Designing a minibinder for a Gracilibacillus collagen-like protein

The target is a collagen-like protein from Gracilibacillus: MKKSQPYLSLPTISTPTMKHMKLPKNVEILTFVTTSDGEKREYDAEDHHLSESIELFDVEEVSYMLLFVNGMLQPSTHYTVAQGKLVFLTDDVPEKNVPIILQMVKVR

The starting binder is: GPEELDLPEVKQRVFINRKGKPPIEVTITYKASPEDPPDARRAIAAVLAELEAQGDEEALEVIRAALQ

Folding the sequences together gives this model.
């Protein structure tokens, strides 16, 4: 039985090659979805109404990250994730109302 | 198929920020090779299904636009 799911328009990049002889037992993926307000450079998963935050993975525990802005995969030099926040490093910020999708993949 | 029996378990947590509303959280678990890209289609499909169940047409519009 072959995989028959159609690909979506999201860009695909090469995943890191596993360097060990055994397959990892667990993969954890955190996908954070938000929209740009056209002004913010920093994004977190906080619920300001409840004063609670959703912690993104600690970058040191992440195997790799994918950031999509308006469906376009971003080079890793355009952003950073630190202290639970996604931070854009480019001169401009994403345009208002465009979607931002960050996937953080932790392979154990 | 038989290859699915050897695959590691993947747990994916999806968080969607919405302006002025609590984030939507969806968790899915499935079997997939870590050498494949994370199955973004499954994660997005789960998010769309949850948003449809909640009747949140505003959030659906945002996510669908991102996929175009």
């Amino acid at each position: 039985m072959k995989k028959s799911q159609p690909y979506l328009s999201l860009p695909t990049i090469s995943t890191p090659t596993m360097k060990h002889m055994k397959l990892p037992k667990n993969v954890e993926i955190l996908t954070f979805v938000t929209t740009s307000d056209g002004e913010k450079r920093e994004y977190d998963a906080e619920d300001h109404h409840l004063s609670e935050s959703i912690e993104l993975f600690d970058v040191e525990e992440v195997s790799y990250m994918l950031l999509f802005v308006n469906g376009m995969l971003q080079p890793s030099t355009h952003y950073t994730v630190a202290q639970g926040k996604l931070v854009f490093l480019t001169d401009d910020v994403p345009e208002k109302n465009v979607p931002i999708i960050l996937q953080m993949v932790k392979v154990r | 198929g038989p290859e699915e029996l050897d695959l590691p378990e993947v747990k994916q947590r999806v968080f969607i920020n919405r302006k002025g509303k609590p984030p939507i959280e969806v968790t899915i678990t499935y079997k997939a090779s870590p050498e494949d890209p994370p199955d973004a289609r499954r994660a997005i499909a789960a998010v769309l299904a949850e948003l449809e169940a909640q009747g949140d047409e505003e959030a659906l519009e945002v996510i669908r636009a991102a996929l175009q």

Every structure and outcome here is computed rather than measured, with each effect drawn from a comparison of predicted interfaces.

Would you expect Asn17→Leu, in the binder's first strand, to loosen its hold on the target? Prediction: no, it tightens it. Leucine keeps the backbone hydrogen bond to target Val33 and the packing on Thr34, while trading Phe32 for His48. A nonpolar side chain may suit this spot, though the pose also shifts, bringing binder Phe15 against target Phe32. This becomes the parent sequence, the best so far and the base for further changes.

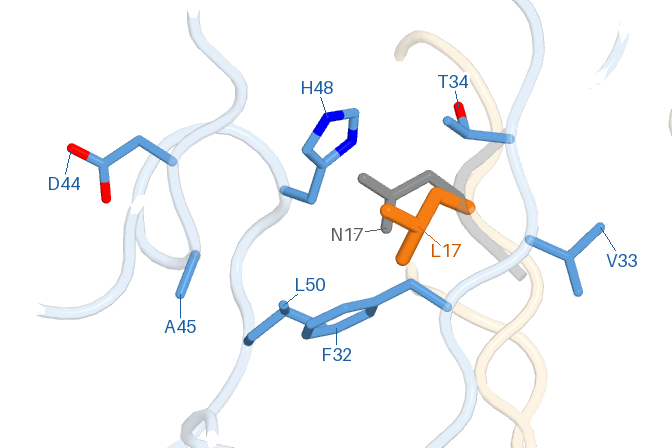
Asn17→Leu near target Phe32, Thr34 and His48, with the old side chain gray, the new one orange and target residues blue. Dashes in these pictures mark polar contacts in a single prediction; the text goes by what most predictions agree on, which may be fewer bonds.

Can Glu9→Pro, in the same strand, be regarded as beneficial? Prediction: no, it is detrimental. Glutamate forms backbone hydrogen bonds with target Lys25 and Val27, whereas proline only grazes Val27. Proline has no backbone NH to donate, which may disturb strand pairing in this parent. The change is dropped.

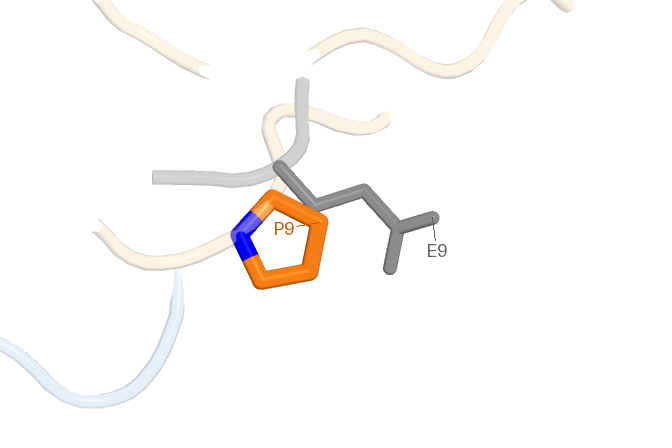
Glu9→Pro, with the old binder laid onto the new pose and no target residue near enough to draw.

True or false: with Arg41→Tyr, in its first helix, the binder no longer binds as well as the parent. Prediction: true, it binds less well. Arginine has no lasting target contact, while tyrosine rests on target Phe68. That added aromatic contact does not explain the loss, and Arg41 stays.

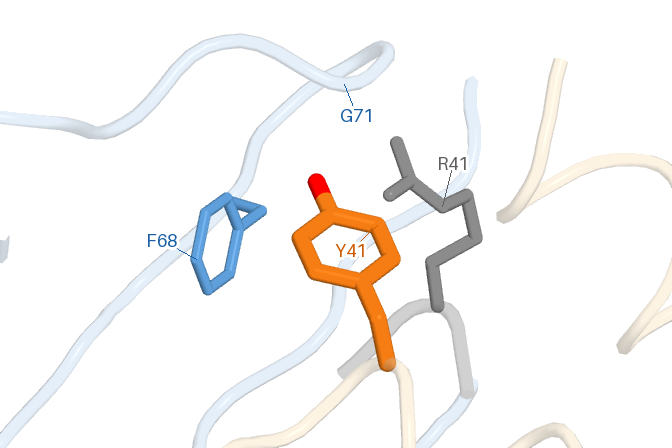
Arg41→Tyr beside target Phe68 and Gly71.

Should Leu17→His with Ala40→Phe be considered a gain-of-binding variant? Prediction: no, it loses binding. Histidine swaps target His48 for Phe32 and adds hydrogen bonding to Thr34. In the first helix, alanine packs on target Phe68 and Gln103, with a backbone hydrogen bond to the latter, while phenylalanine reaches Ile101 instead. The ring may be too bulky, but either change could be responsible. Neither is kept.

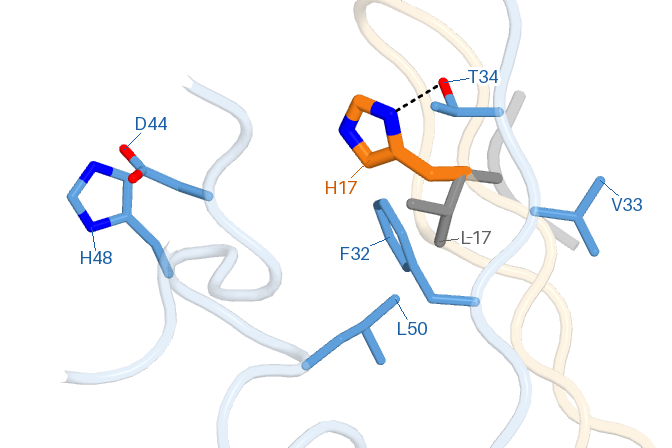
Leu17→His near target Phe32, Thr34 and His48.

Would you expect Ile16→Val, in the first strand, to loosen the hold? Prediction: no, the hold is about the same. Both β-branched side chains only brush target Val33, so removing a carbon probably costs little. The parent stands.

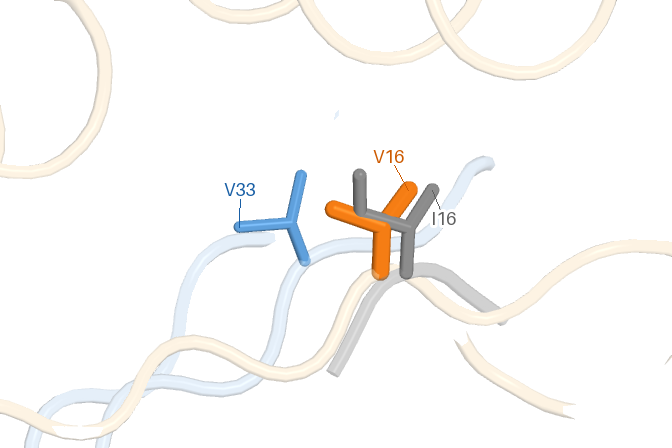
Ile16→Val beside target Val33.

Can Asp6→Glu with Phe15→Met be regarded as beneficial? Prediction: no, the pair is detrimental. In the binder's opening loop, glutamate loses aspartate's salt bridge to target Lys25. On the strand, methionine keeps the backbone bonds and the contact with target Phe32, but exchanges Leu30 for Leu50 and Leu56. The lost charge pairing or the lost ring could matter, and both changes are discarded.

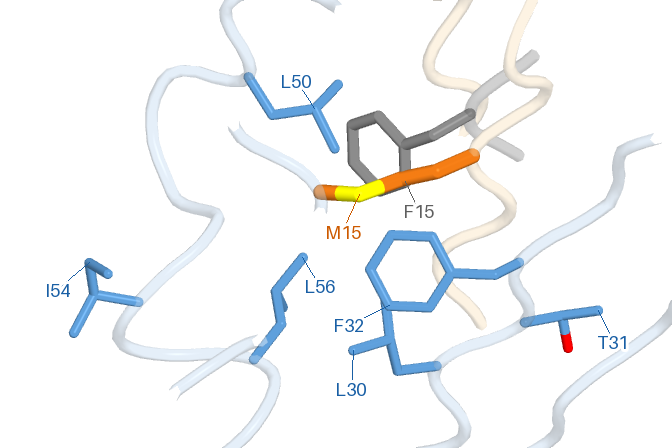
Phe15→Met among target Leu30, Phe32, Leu50 and Leu56.

True or false: with Gln12→Arg, midway along the first strand, the binder no longer binds as well. Prediction: true, it binds far less well. Glutamine lies against target Ile29 and hydrogen-bonds to Thr31. With arginine the binder cannot be placed reliably, perhaps because a long, charged side chain fits this partly nonpolar spot poorly. Gln12 stays.

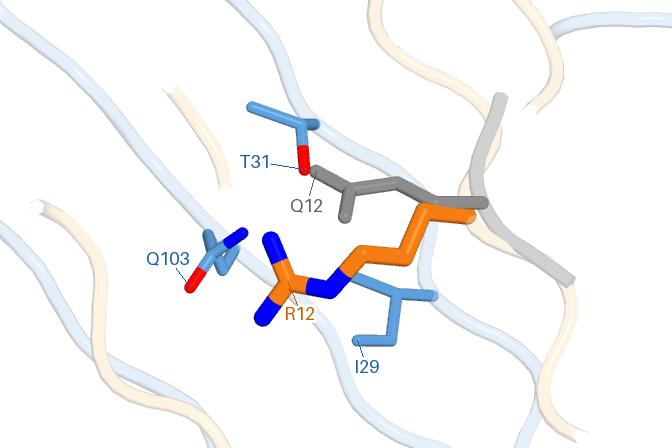
Gln12→Arg, laid onto the earlier design's pose, near target Ile29, Thr31 and Gln103.

Should the neighboring Lys11→Tyr be considered a gain-of-binding variant? Prediction: no, it loses binding. Lysine pairs through its backbone with target Val27 and Ile29, and the variant's pose is uncertain. Tyrosine could in principle make the same bonds, so the contacts leave this unexplained. Lys11 stays.

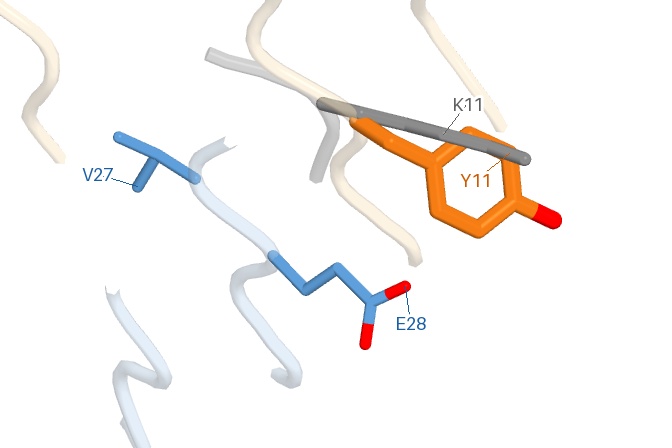
Lys11→Tyr beside target Val27 and Glu28.

Would you expect Asp39→Asn, in the loop before the first helix, to loosen the hold? Prediction: no, it is essentially unchanged. The pose shifts, but both residues only skim target Gln103, suggesting that the charge matters little. The parent is retained.

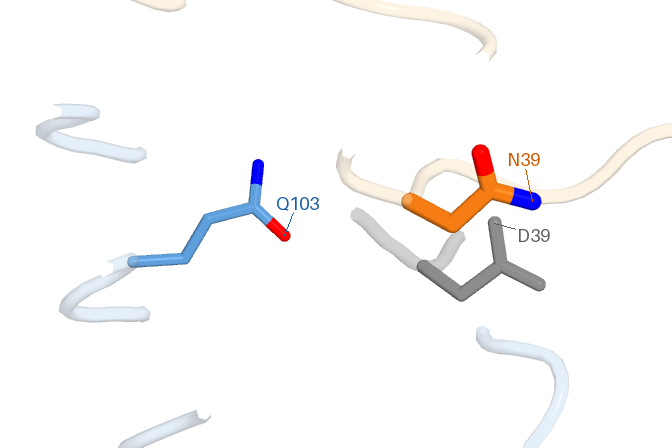
Asp39→Asn beside target Gln103.

Can Gln12→Ile with Val14→Gln be regarded as beneficial? Prediction: no, it is strongly detrimental. In the parent, both strand residues meet target Thr31, glutamine by hydrogen bonding and valine by packing. The variant reverses that polar and nonpolar arrangement and has no reliable pose. The arrangement may matter, though the two effects cannot be separated. Both changes are dropped.

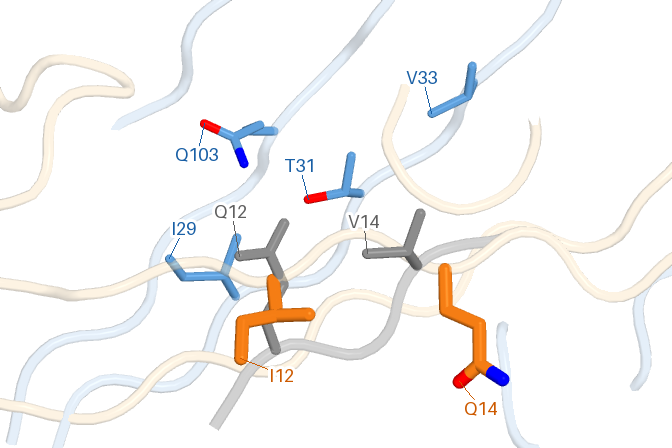
Gln12→Ile and Val14→Gln, laid onto the earlier design's pose, near target Ile29, Thr31, Val33 and Gln103.

True or false: with Ile44→Leu, in the first helix, the binder no longer binds as well. Prediction: false, it binds better now. Isoleucine packs on target Ile101, while leucine touches Ile101 and Val33 only lightly. In the second helix, however, binder Val62 gains target Val33 and Thr34, and binder Ala66 gains target Ile101. Moving the side chain's branch point may let the helices settle better. This is the new parent.

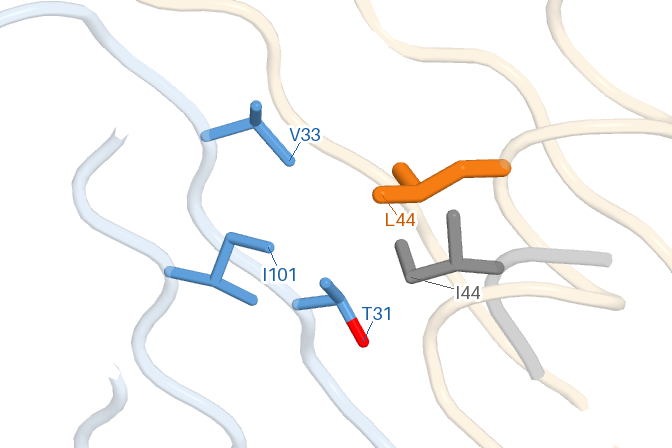
Ile44→Leu near target Thr31, Val33 and Ile101.

Should Lys11→Leu with Arg13→Ala be considered a gain-of-binding variant? Prediction: no, it loses a great deal of binding. Both original residues pair with the target's strand through their backbones, and arginine also forms a salt bridge with target Glu28. The variant has no dependable pose. Removing positive charge near that glutamate is a plausible cause, but neither change can be singled out. The parent stands.

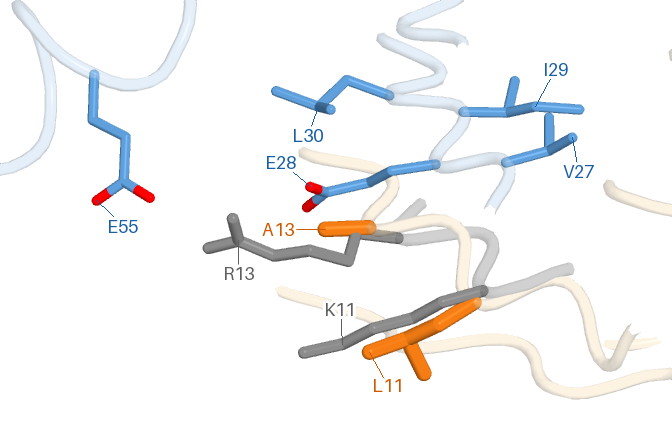
Lys11→Leu and Arg13→Ala, laid onto the earlier design's pose, near target Val27, Glu28, Ile29 and Leu30.

Would you expect Pro8→Val, at the start of the first strand, to loosen the hold? Prediction: no, it tightens it. Proline packs on target Pro24 and Lys25, and valine on Lys25 alone. Further along, binder Gln12, Ile16 and Pro38 gain packing on target Thr31, Val33 and Tyr64, respectively. Valine's preference for strands may help seat the binder. The change joins the parent sequence.

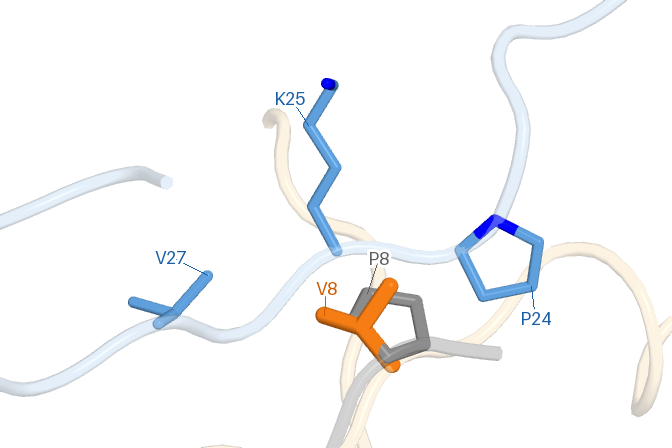
Pro8→Val, with the old binder laid onto the new pose, near target Pro24, Lys25 and Val27.

Can Leu5→Asn with Phe15→Leu be regarded as beneficial? Prediction: no, it is detrimental. Position 5, in the opening loop, loses only a faint contact with target Gln5. Leu15 keeps target Leu30 and Phe32 but trades Leu56 for Ile54, and binder Arg13 loses its salt bridge. A ring may fill this hydrophobic patch better, although position 15 is again not changed alone. Neither change is kept.

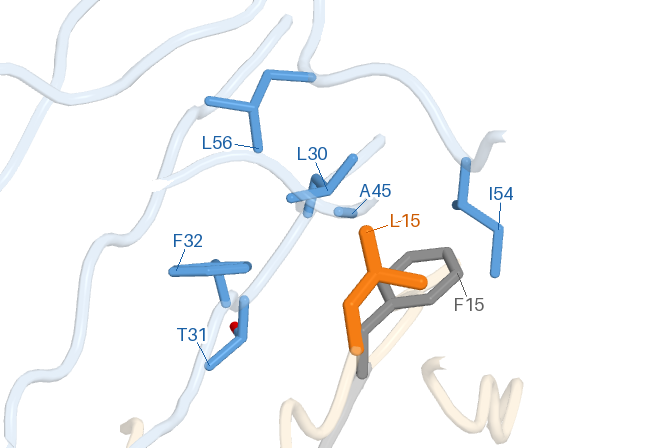
Phe15→Leu among target Leu30, Phe32, Ile54 and Leu56.

True or false: with Leu5→Glu and Glu9→Pro, the binder no longer binds as well. Prediction: false, it binds about as well. Glu5 makes no lasting contact. In this parent, Glu9 only brushes the target, while proline packs on target Asn26 and forms a backbone hydrogen bond with Val27, presumably through its carbonyl. Binder Arg13 loses its salt bridge, perhaps offsetting the gain. The parent is retained.

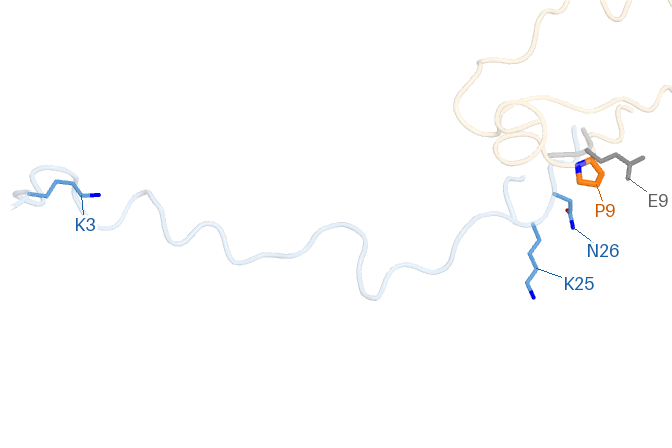
Glu9→Pro near target Lys3, Lys25 and Asn26.

Should Ala40→Val be considered a gain-of-binding variant? Prediction: no, binding is roughly neutral. Valine packs on target Ile101 and Gln103, which alanine now hardly reaches. Binder Ile16 and Leu44 lose contact with target Val33, however, which may cancel the benefit. The change is not adopted.

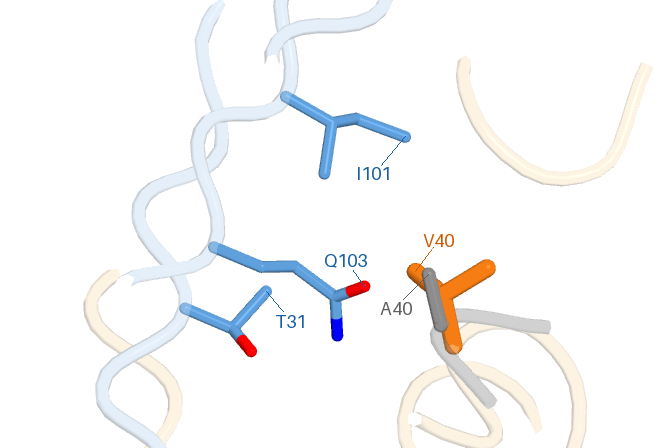
Ala40→Val near target Thr31, Ile101 and Gln103.

Would you expect Glu9→Pro with Ala40→Leu to loosen the hold? Prediction: no, the pair tightens it. Proline again replaces glutamate's glancing contacts with packing on target Asn26 and a backbone bond to Val27. Leucine reaches target Phe68 as well as Ile101 and Gln103, so it may fit this surface better than the shorter valine or the rigid phenylalanine. Neither change can take sole credit, and both are kept.

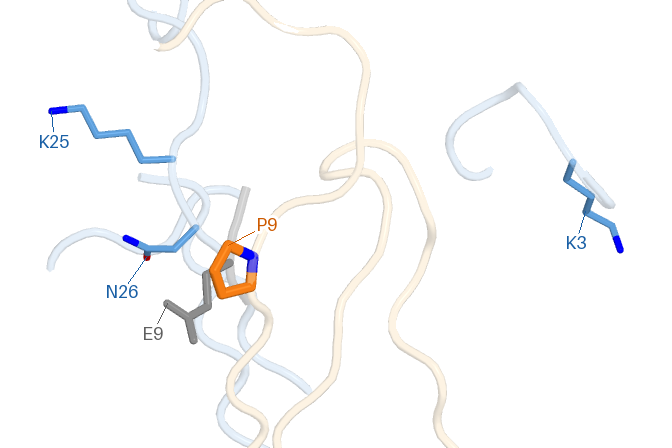
Glu9→Pro near target Lys3, Lys25 and Asn26.

This variant is the best overall, with a confidently modelled interface and far better predicted binding than the start. It carries Pro8→Val, Glu9→Pro, Asn17→Leu, Ala40→Leu and Ile44→Leu.

The final sequence is: GPEELDLVPVKQRVFILRKGKPPIEVTITYKASPEDPPDLRRALAAVLAELEAQGDEEALEVIRAALQ

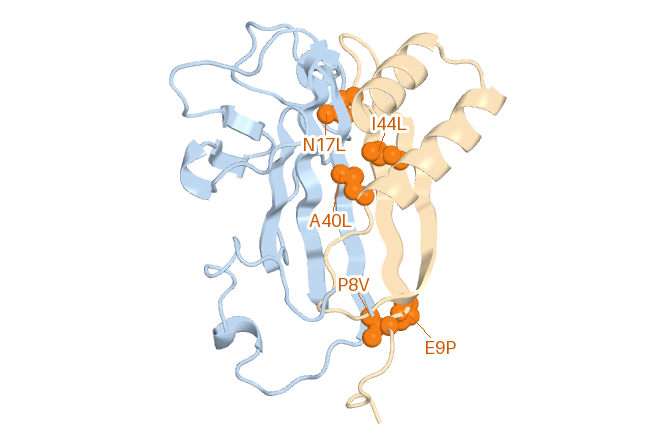
The final complex, with the target pale blue, the binder pale orange and side chains that differ from the start as orange spheres.

For this target, the predictions favor a binder strand, positions 8 to 17, that pairs with the backbone of target Val27, Ile29, Thr31 and Val33. Along it, they favor valine at 8 and 14, lysine at 11, a hydrogen-bonding glutamine at 12, arginine at 13 facing target Glu28, and leucine at 17. Phenylalanine at 15 covers target Leu30, Phe32 and Leu56. Proline at 9 depends on context: it is unfavorable alone in an early parent but compatible with the later one.

Beside the strand, the predictions favor moderately sized nonpolar side chains: binder Pro38 and Leu40 against the surface around target Phe68, Ile101 and Gln103, leucine at 44, and binder Val62, Ile63 and Ala66 over target Val33 and Ile101. They argue against tyrosine at 41 and, less certainly, against phenylalanine at 40 or losing the ring at 15. Above all, they favor leaving binder positions 11 to 14 intact, since every variant that alters that stretch loses predicted binding and a reliable pose.